# Designing a minibinder for an ArsR family regulator

The target is an ArsR family transcriptional regulator from Micromonosporaceae.

Target sequence: MTIPVVASRADVQVAARLFHGLAEPTRLALLTVLLDGERTVTELVRAVGASQSGVSGHLACLRSCGLVTSSPGPGRSVRYRLASTSLHTLLRAAEELLADGGHPVTLCAEQGSQYL

Starting binder: SDLSAEERVRLLDRVSAARARLREVSSDEEAKDLFLELFVAVEEGDDISELYEKMEKVLKGPAREIYDDFKNQ

This is the structural model for those sequences.
């Protein structure tokens, strides 16, 4: 059995871009809102309480990082969604890691819970 | 422009690819700002004609090559 010594530099760079995309509080908040379903820009602005131009800029970054995609919405609107359900798994693992370190947080709301 | 939601999603994909290329090859902050303006305008369904005209006047070098490639898609 062979154990790899070090991950390749190229692979580390790809992974680092992912974590860079996640490392801004407003971008992370946007991702948590999208865990509950697709949203328009207006809905996302309302949910995170930031300016529309700020949210649009963060969405542009998240899209370029491959973390969100768009689809046609009602009328002429565009809806955003998470690019992969693997993001749900990643955020749940982040919750567990933080709880292990004494910093419990909630990033993933459970299906069917009232959430205000 | 009077794009359908599907056409706008496709255009947003193209703008995002151009933005990713720009970040890799250029430190031109004005170019980055203009491509972000383009993203936002397409997303909101705004008329982009004047923005294209501005980009054609302002963009030089690698940013202009990226813009020209984007326009030819």
């Amino acid at each position: 059995m062979t154990i790899p010594v070090v991950a390749s530099r190229a692979d580390v760079q790809v992974a680092a871009r992912l974590f860079h995309g996640l490392a801004e509080p407003t971008r992370l908040a946007l991702l948590t809102v999208l865990l509950d379903g697709e949203r328009t820009v207006t809905e996302l602005v309302r949910a995170v309480g930031a300016s529309q131009s700020g949210v649009s800029g963060h969405l542009a970054c998240l899209r370029s990082c491959g973390l969100v995609t768009s689809s046609p919405g009602p009328g002429r609107s565009v809806r955003y969604r998470l690019a992969s359900t693997s993001l749900h798994t990643l955020l749940r693992a982040a919750e567990e890691l933080l709880a292990d370190g004494g910093h419990p947080v909630t990033l993933c709301a459970e299906q069917g819970s009232q959430y205000l | 422009s009077d794009l359908s939601a599907e056409e706008r999603v496709r255009l947003l994909d193209r703008v995002s690819a151009a933005r990713a290329r720009l970040r890799e090859v250029s430190s031109d902050e004005e170019a980055k700002d203009l491509f972000l303006e383009l993203f936002v305008a397409v997303e909101e369904g705004d008329d982009i004609s004047e923005l294209y005209e501005k980009m054609e006047k302002v963009l030089k070098g690698p940013a202009r090559e990226i813009y020209d490639d984007f326009k030819n898609q």

All structures and effects on binding described here come from computational prediction, not from laboratory measurement.

## Step 1: V9W and E43V

Relative to the template (the best binder so far), would V9W with E43V be expected to raise or lower binding? Lower it, most likely. Binder V9, in helix 1, sits against target S70, S71, P72 and V78, while binder E43, in helix 2, hydrogen-bonds to target S56 and Y80. The variant cannot be placed reliably. Tryptophan may be too bulky, and valine cannot make those bonds.

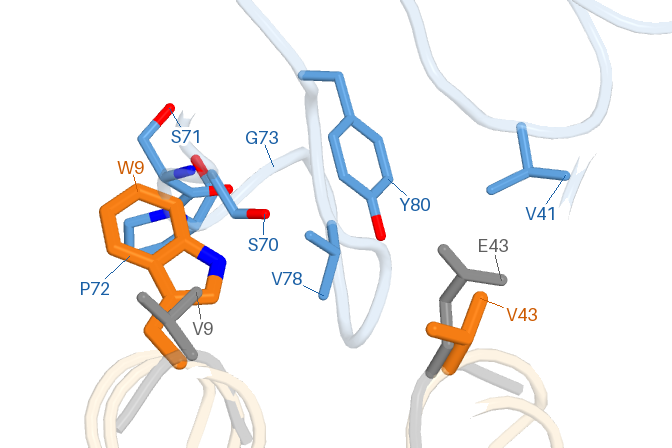
V9W and E43V overlaid on the template near target P72, V78 and Y80, with old side chains gray, new ones orange and target residues blue. In every panel, a dashed line is a polar contact in that particular model; some don't hold up in repeat predictions, and the text doesn't count them.

## Step 2: D2W

Should D2W be considered a downgrade? No, it is predicted to be a lateral move. The binder's N-terminal loop trades a salt bridge with target R76 for a glancing contact. A new bridge between binder E24 and target R17 may compensate.

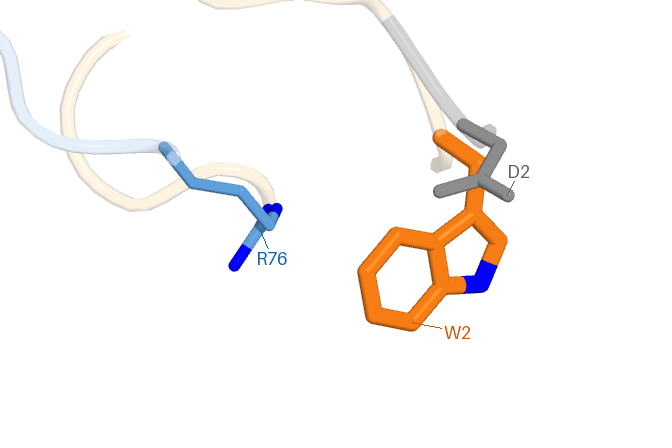
D2W beside target R76.

## Step 3: A5Q, L12I and R19K

Does a variant with A5Q, L12I and R19K lose affinity? Yes, a loss is predicted. Along the template's helix 1, A5 meets target P72 and R76, L12 meets target V78, and R19 hydrogen-bonds to the backbone of target A60. No dependable complex emerges, and no single replacement can be blamed.

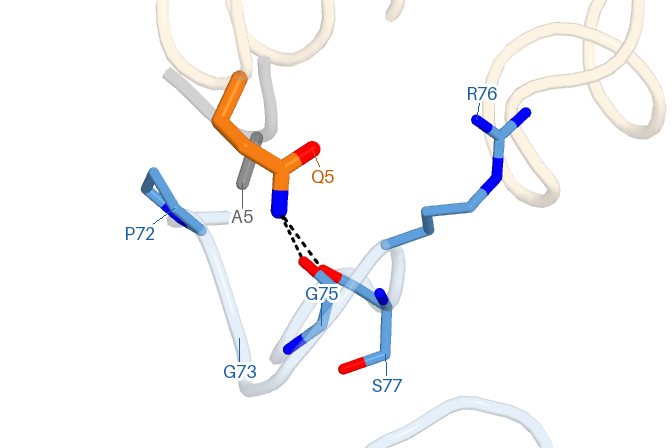
A5Q near target P72, R76 and S77.

## Step 4: L3N

Is L3N worth synthesizing for tighter binding? Probably not, as predicted binding looks unchanged. The binder's loop leucine only grazes target R76, and asparagine finds no lasting partner. Binder D2 and R8 also lose contacts with that arginine, which suggests these are dispensable.

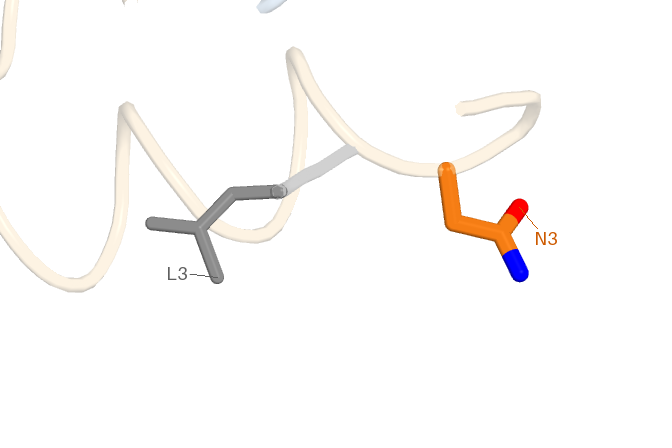
L3N, with no target residue close enough to draw.

## Step 5: V9I and S16R

How do V9I and S16R alter the interaction? It is predicted to diminish. Binder V9 adjoins the target's S70–P72 strand, and binder S16 hydrogen-bonds to target R63. With the variant's placement uncertain, one possible cause is repulsion between the new arginine and target R63.

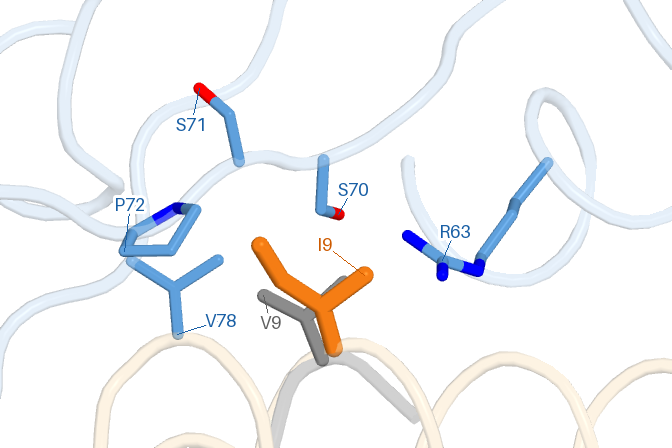
V9I overlaid on the template near target R63, S70 and V78.

## Step 6: L12Q

Would L12Q hurt the binder's grip? Yes, it is expected to weaken binding. Binder L12 rests on target V78, and with glutamine no convincing arrangement is found. A polar amide is probably a poor partner for that valine.

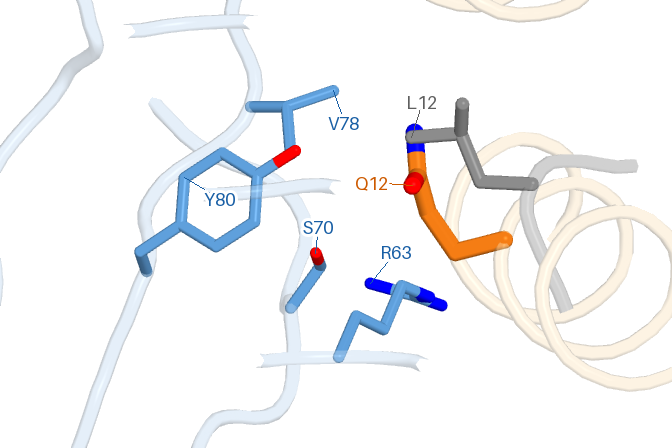
L12Q overlaid on the template near target R63, V78 and Y80.

## Step 7: E6V, S16F and F39H

Would E6V, S16F and F39H be expected to raise or lower binding? Lower it, most likely. In the template, E6 touches target P72, while S16 and F39, from separate helices, converge on target R63. The variant has no clear docking position. Crowding at binder position 16 or reduced hydrophobicity at 39 could contribute.

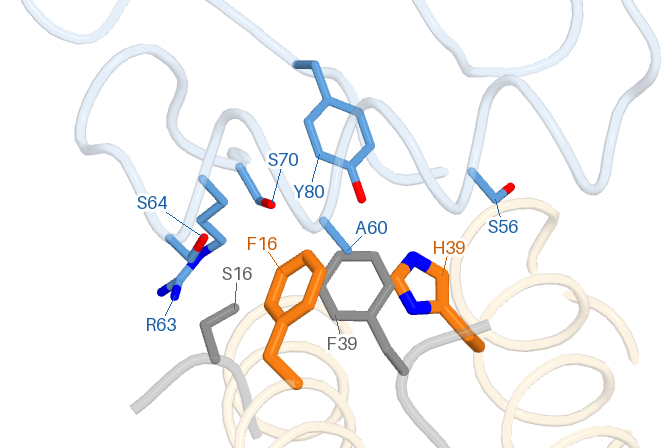
F39H and S16F near target A60, R63 and S64.

## Step 8: A5F

Is A5F a downgrade from the template? No, it is predicted to be a large upgrade, and it becomes the template. Near the start of helix 1, the binder's alanine reaches target P72 and R76, whereas phenylalanine spreads across target S70, S71, P72 and V78. Its ring probably suits the nonpolar proline and valine. Further along, binder L12 gains contact with target R63, and binder S16 with target A60 and S64.

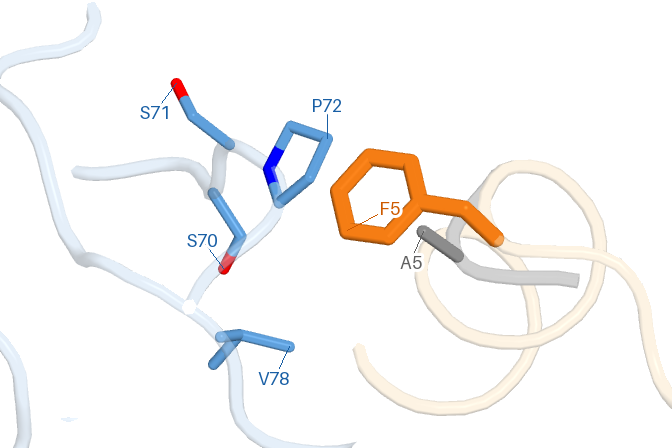
A5F against target S70, S71, P72 and V78.

## Step 9: V40N

Does V40N lose affinity? Yes, the predicted loss is large. Binder V40, in helix 2, only brushes target S56, yet the asparagine variant cannot be docked with confidence. So light a contact does not explain the drop.

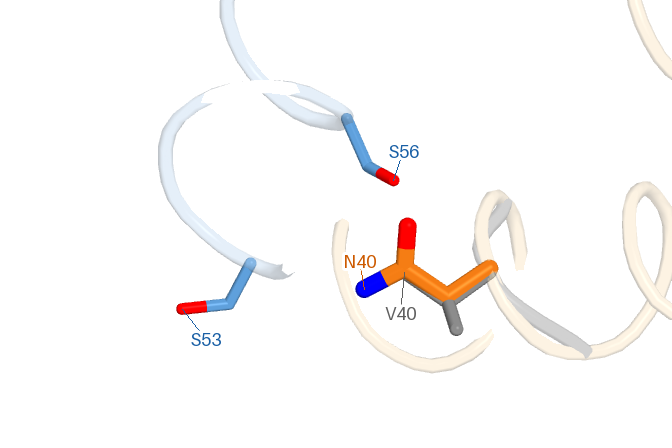
V40N overlaid on the template near target S53 and S56.

## Step 10: F5E and L36F

Is the F5E and L36F variant worth synthesizing? No, it is predicted to bind far worse, and its position is unresolved. Glutamate puts a charge where the binder's ring covers target P72 and V78. Phenylalanine may also be too large where binder L36, in helix 2, meets target S56.

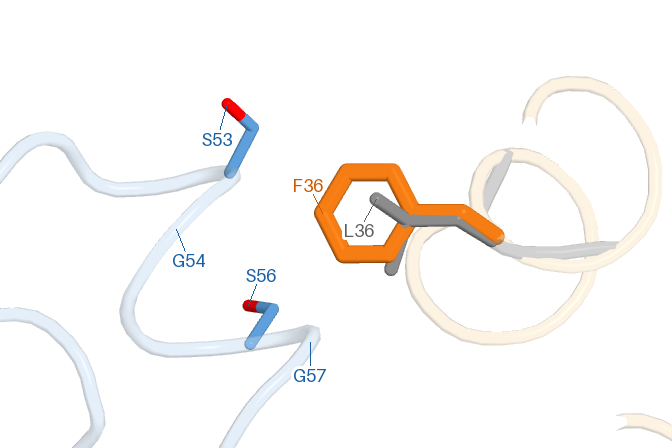
L36F overlaid on the template near target S53, S56 and G57.

## Step 11: S16A, R23I and L36A

What do S16A, R23I and L36A do to the interaction? They greatly diminish it in the prediction, leaving no trustworthy complex. In the template, S16 lies against target A60, R63 and S64, R23 has no regular partner, and L36 touches target S56. Either alanine could cost packing, but their effects are not separated here.

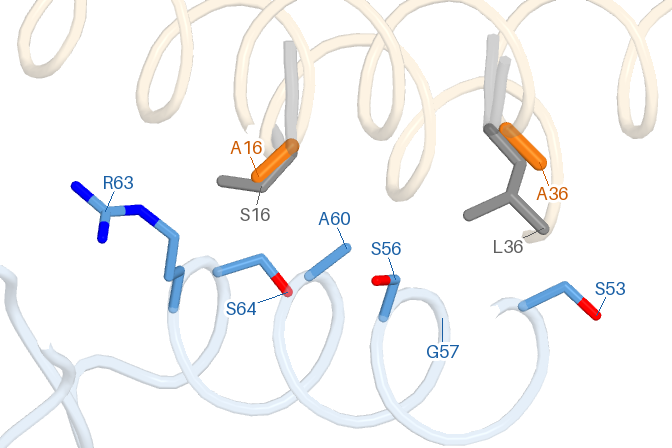
S16A and L36A near target S56, A60 and R63.

## Step 12: S16A, R19Y and E44L

Would S16A, R19Y and E44L hurt the grip? No, they are expected to improve it, and all three enter the template. Binder A16 stays against target A60 and R63. Binder position 19 exchanges a hydrogen bond to the backbone of target G57 for tyrosine packing against target A60. Binder position 44 gives up a hydrogen bond to target Q52 for faint contacts around target V41. Less polar side chains may suit this surface, though the credit belongs to the set.

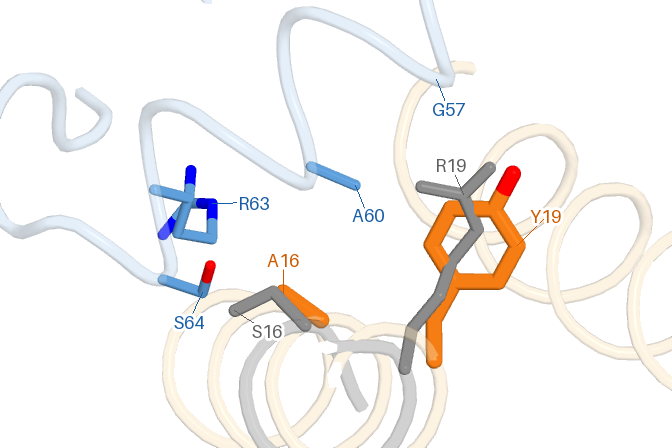
S16A and R19Y near target G57, A60 and R63.

## Step 13: V9D and R23I

Would V9D with R23I be expected to raise or lower binding? Raise it, most likely, and both join the template. Binder V9 by now only skims target R63 and S70, whereas aspartate forms a salt bridge with the arginine and a hydrogen bond with the serine. Binder I23 lightly touches target C61. The charge pairing is the likelier cause, but neither replacement is tested alone.

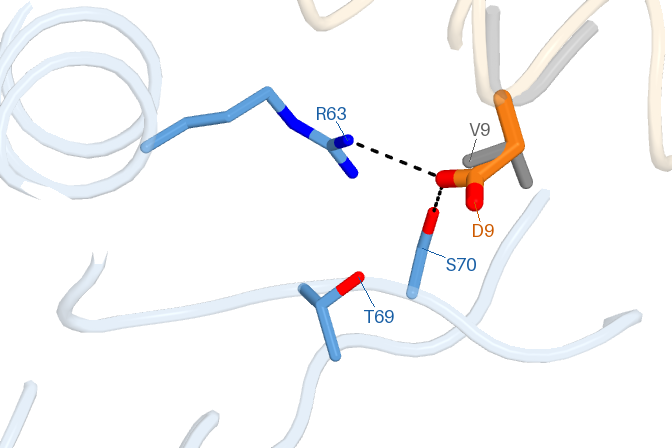
V9D beside target R63, T69 and S70.

## Step 14: L36A and D46Q

Is L36A with D46Q a downgrade? Yes, a large one is predicted. Binder L36 lies across target S53 and S56, and alanine holds neither. Binder loop position 46 has no steady contact before or after, so suspicion falls on the missing leucine.

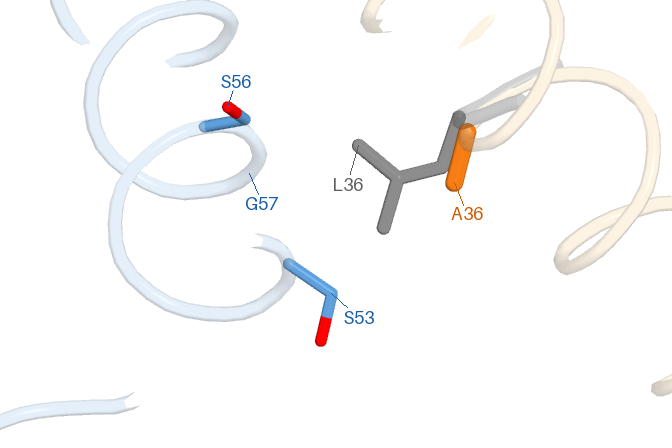
L36A near target S53, S56 and G57.

## Step 15: V40N and I48L

Does V40N with I48L lose affinity? Yes, according to the prediction. Binder N40 hydrogen-bonds to target S56, which valine merely grazes, and loop position 48 stays off the interface. However, binder D9 loses its bond to target S70, and binder Y19 leaves target G57 and A60. As in step 9, asparagine seems to disturb the wider fit.

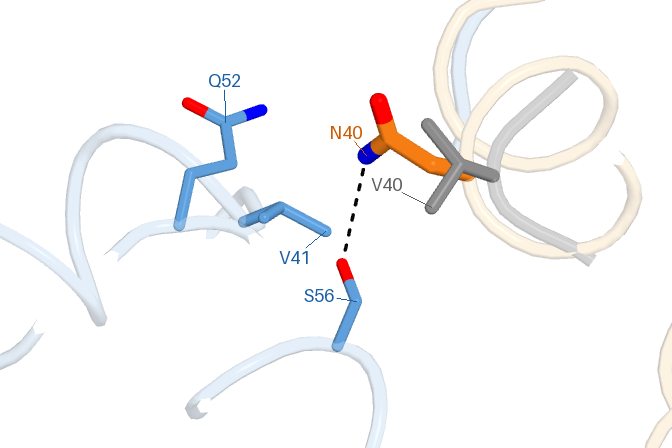
V40N near target V41, Q52 and S56.

## Step 16: F39I

Is F39I worth synthesizing? Probably not, since modelled binding is about the same. Binder F39 contacts target S56, A60 and R63, while isoleucine only brushes S56 and A60. New contact between binder E43 and target V78 may offset this, and the ring appears optional.

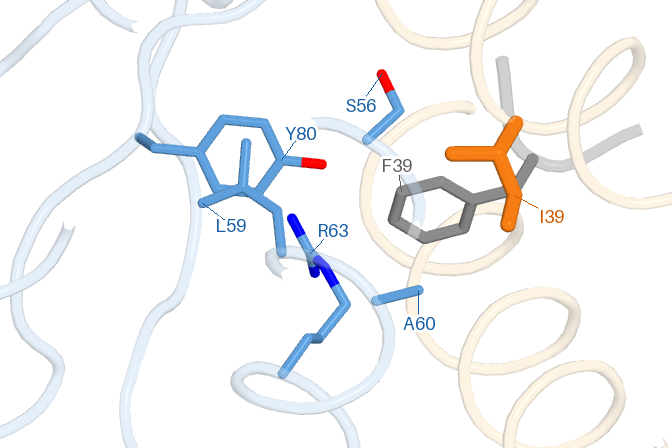
F39I near target S56, A60 and R63.

## Step 17: D47P and K60S

How do D47P and K60S alter the interaction? They are predicted to leave it essentially unaltered. Both sit in binder loops, and neither the old nor the new side chains engage the target consistently.

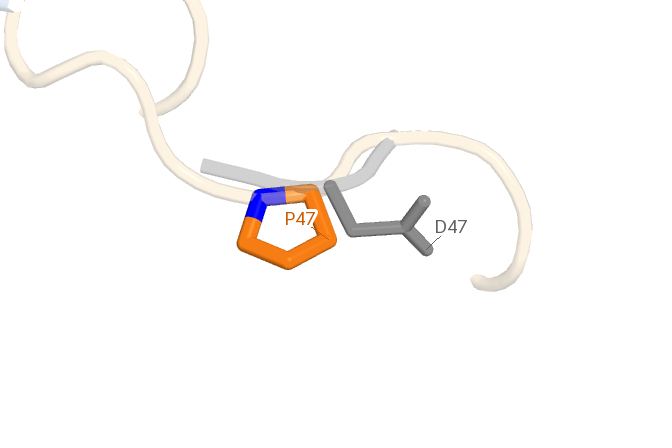
D47P, with no target residue within drawing range.

## Step 18: V15A and I48L

Would V15A with I48L hurt the grip? No, modelled binding holds steady. Neither binder position 15, in helix 1, nor 48 makes lasting contact, although binder L12 and E43 lose contacts with target V78. This tolerance of I48L points toward V40N as the cause in step 15.

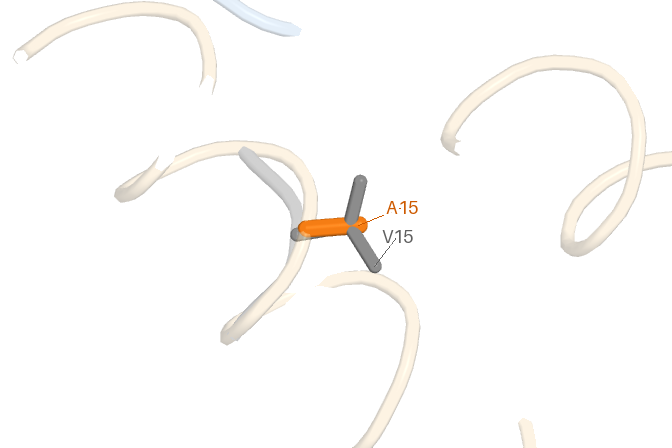
V15A, with no target residue near enough to show.

## Step 19: L36A

Would L36A alone be expected to raise or lower binding? Lower it sharply, most likely. The binder again loses its hold on target S53 and S56, and a new contact between binder F39 and target Y80 does not compensate. This replacement could by itself account for the losses in steps 11 and 14.

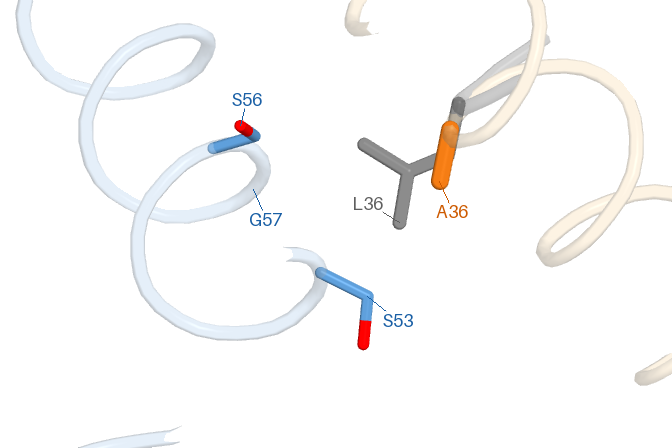
L36A beside target S53, S56 and G57.

## What this target wants from a binder

The best design is the template from step 13, carrying A5F, V9D, S16A, R19Y, R23I and E44L. It has a confidently modelled interface and is predicted to bind far better than the start.

Final binder: SDLSFEERDRLLDRVAAAYARLIEVSSDEEAKDLFLELFVAVELGDDISELYEKMEKVLKGPAREIYDDFKNQ

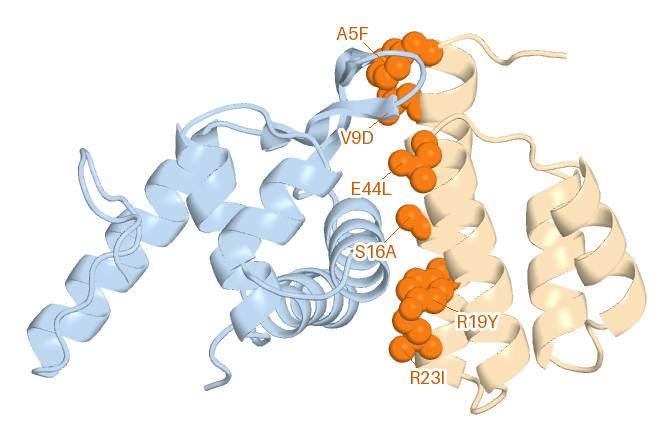
The final complex, with the target pale blue, the binder pale orange and side chains changed from the start as orange spheres.

On binder helix 1, the predictions most clearly favor phenylalanine at 5, covering target P72 and V78, and also support leucine at 12. Acidic residues at 9 and 13 pair with target R63, while a small residue at 16 and tyrosine at 19 fit against target A60. Support for the replacements at 9, 16 and 19 comes only from combinations.

On binder helix 2, the predictions favor leucine at 36 against target S53 and S56, and valine at 40. Position 39 accepts phenylalanine or isoleucine, and E43 supplies hydrogen bonds to target S56, V78 and Y80.

The predictions argue against alanine at binder position 36, asparagine at 40 and glutamine at 12. Less certainly, they disfavor polar residues at 5 and bulky ones at 9 or 16. Replacements confined to the binder's loops offer no predicted gain.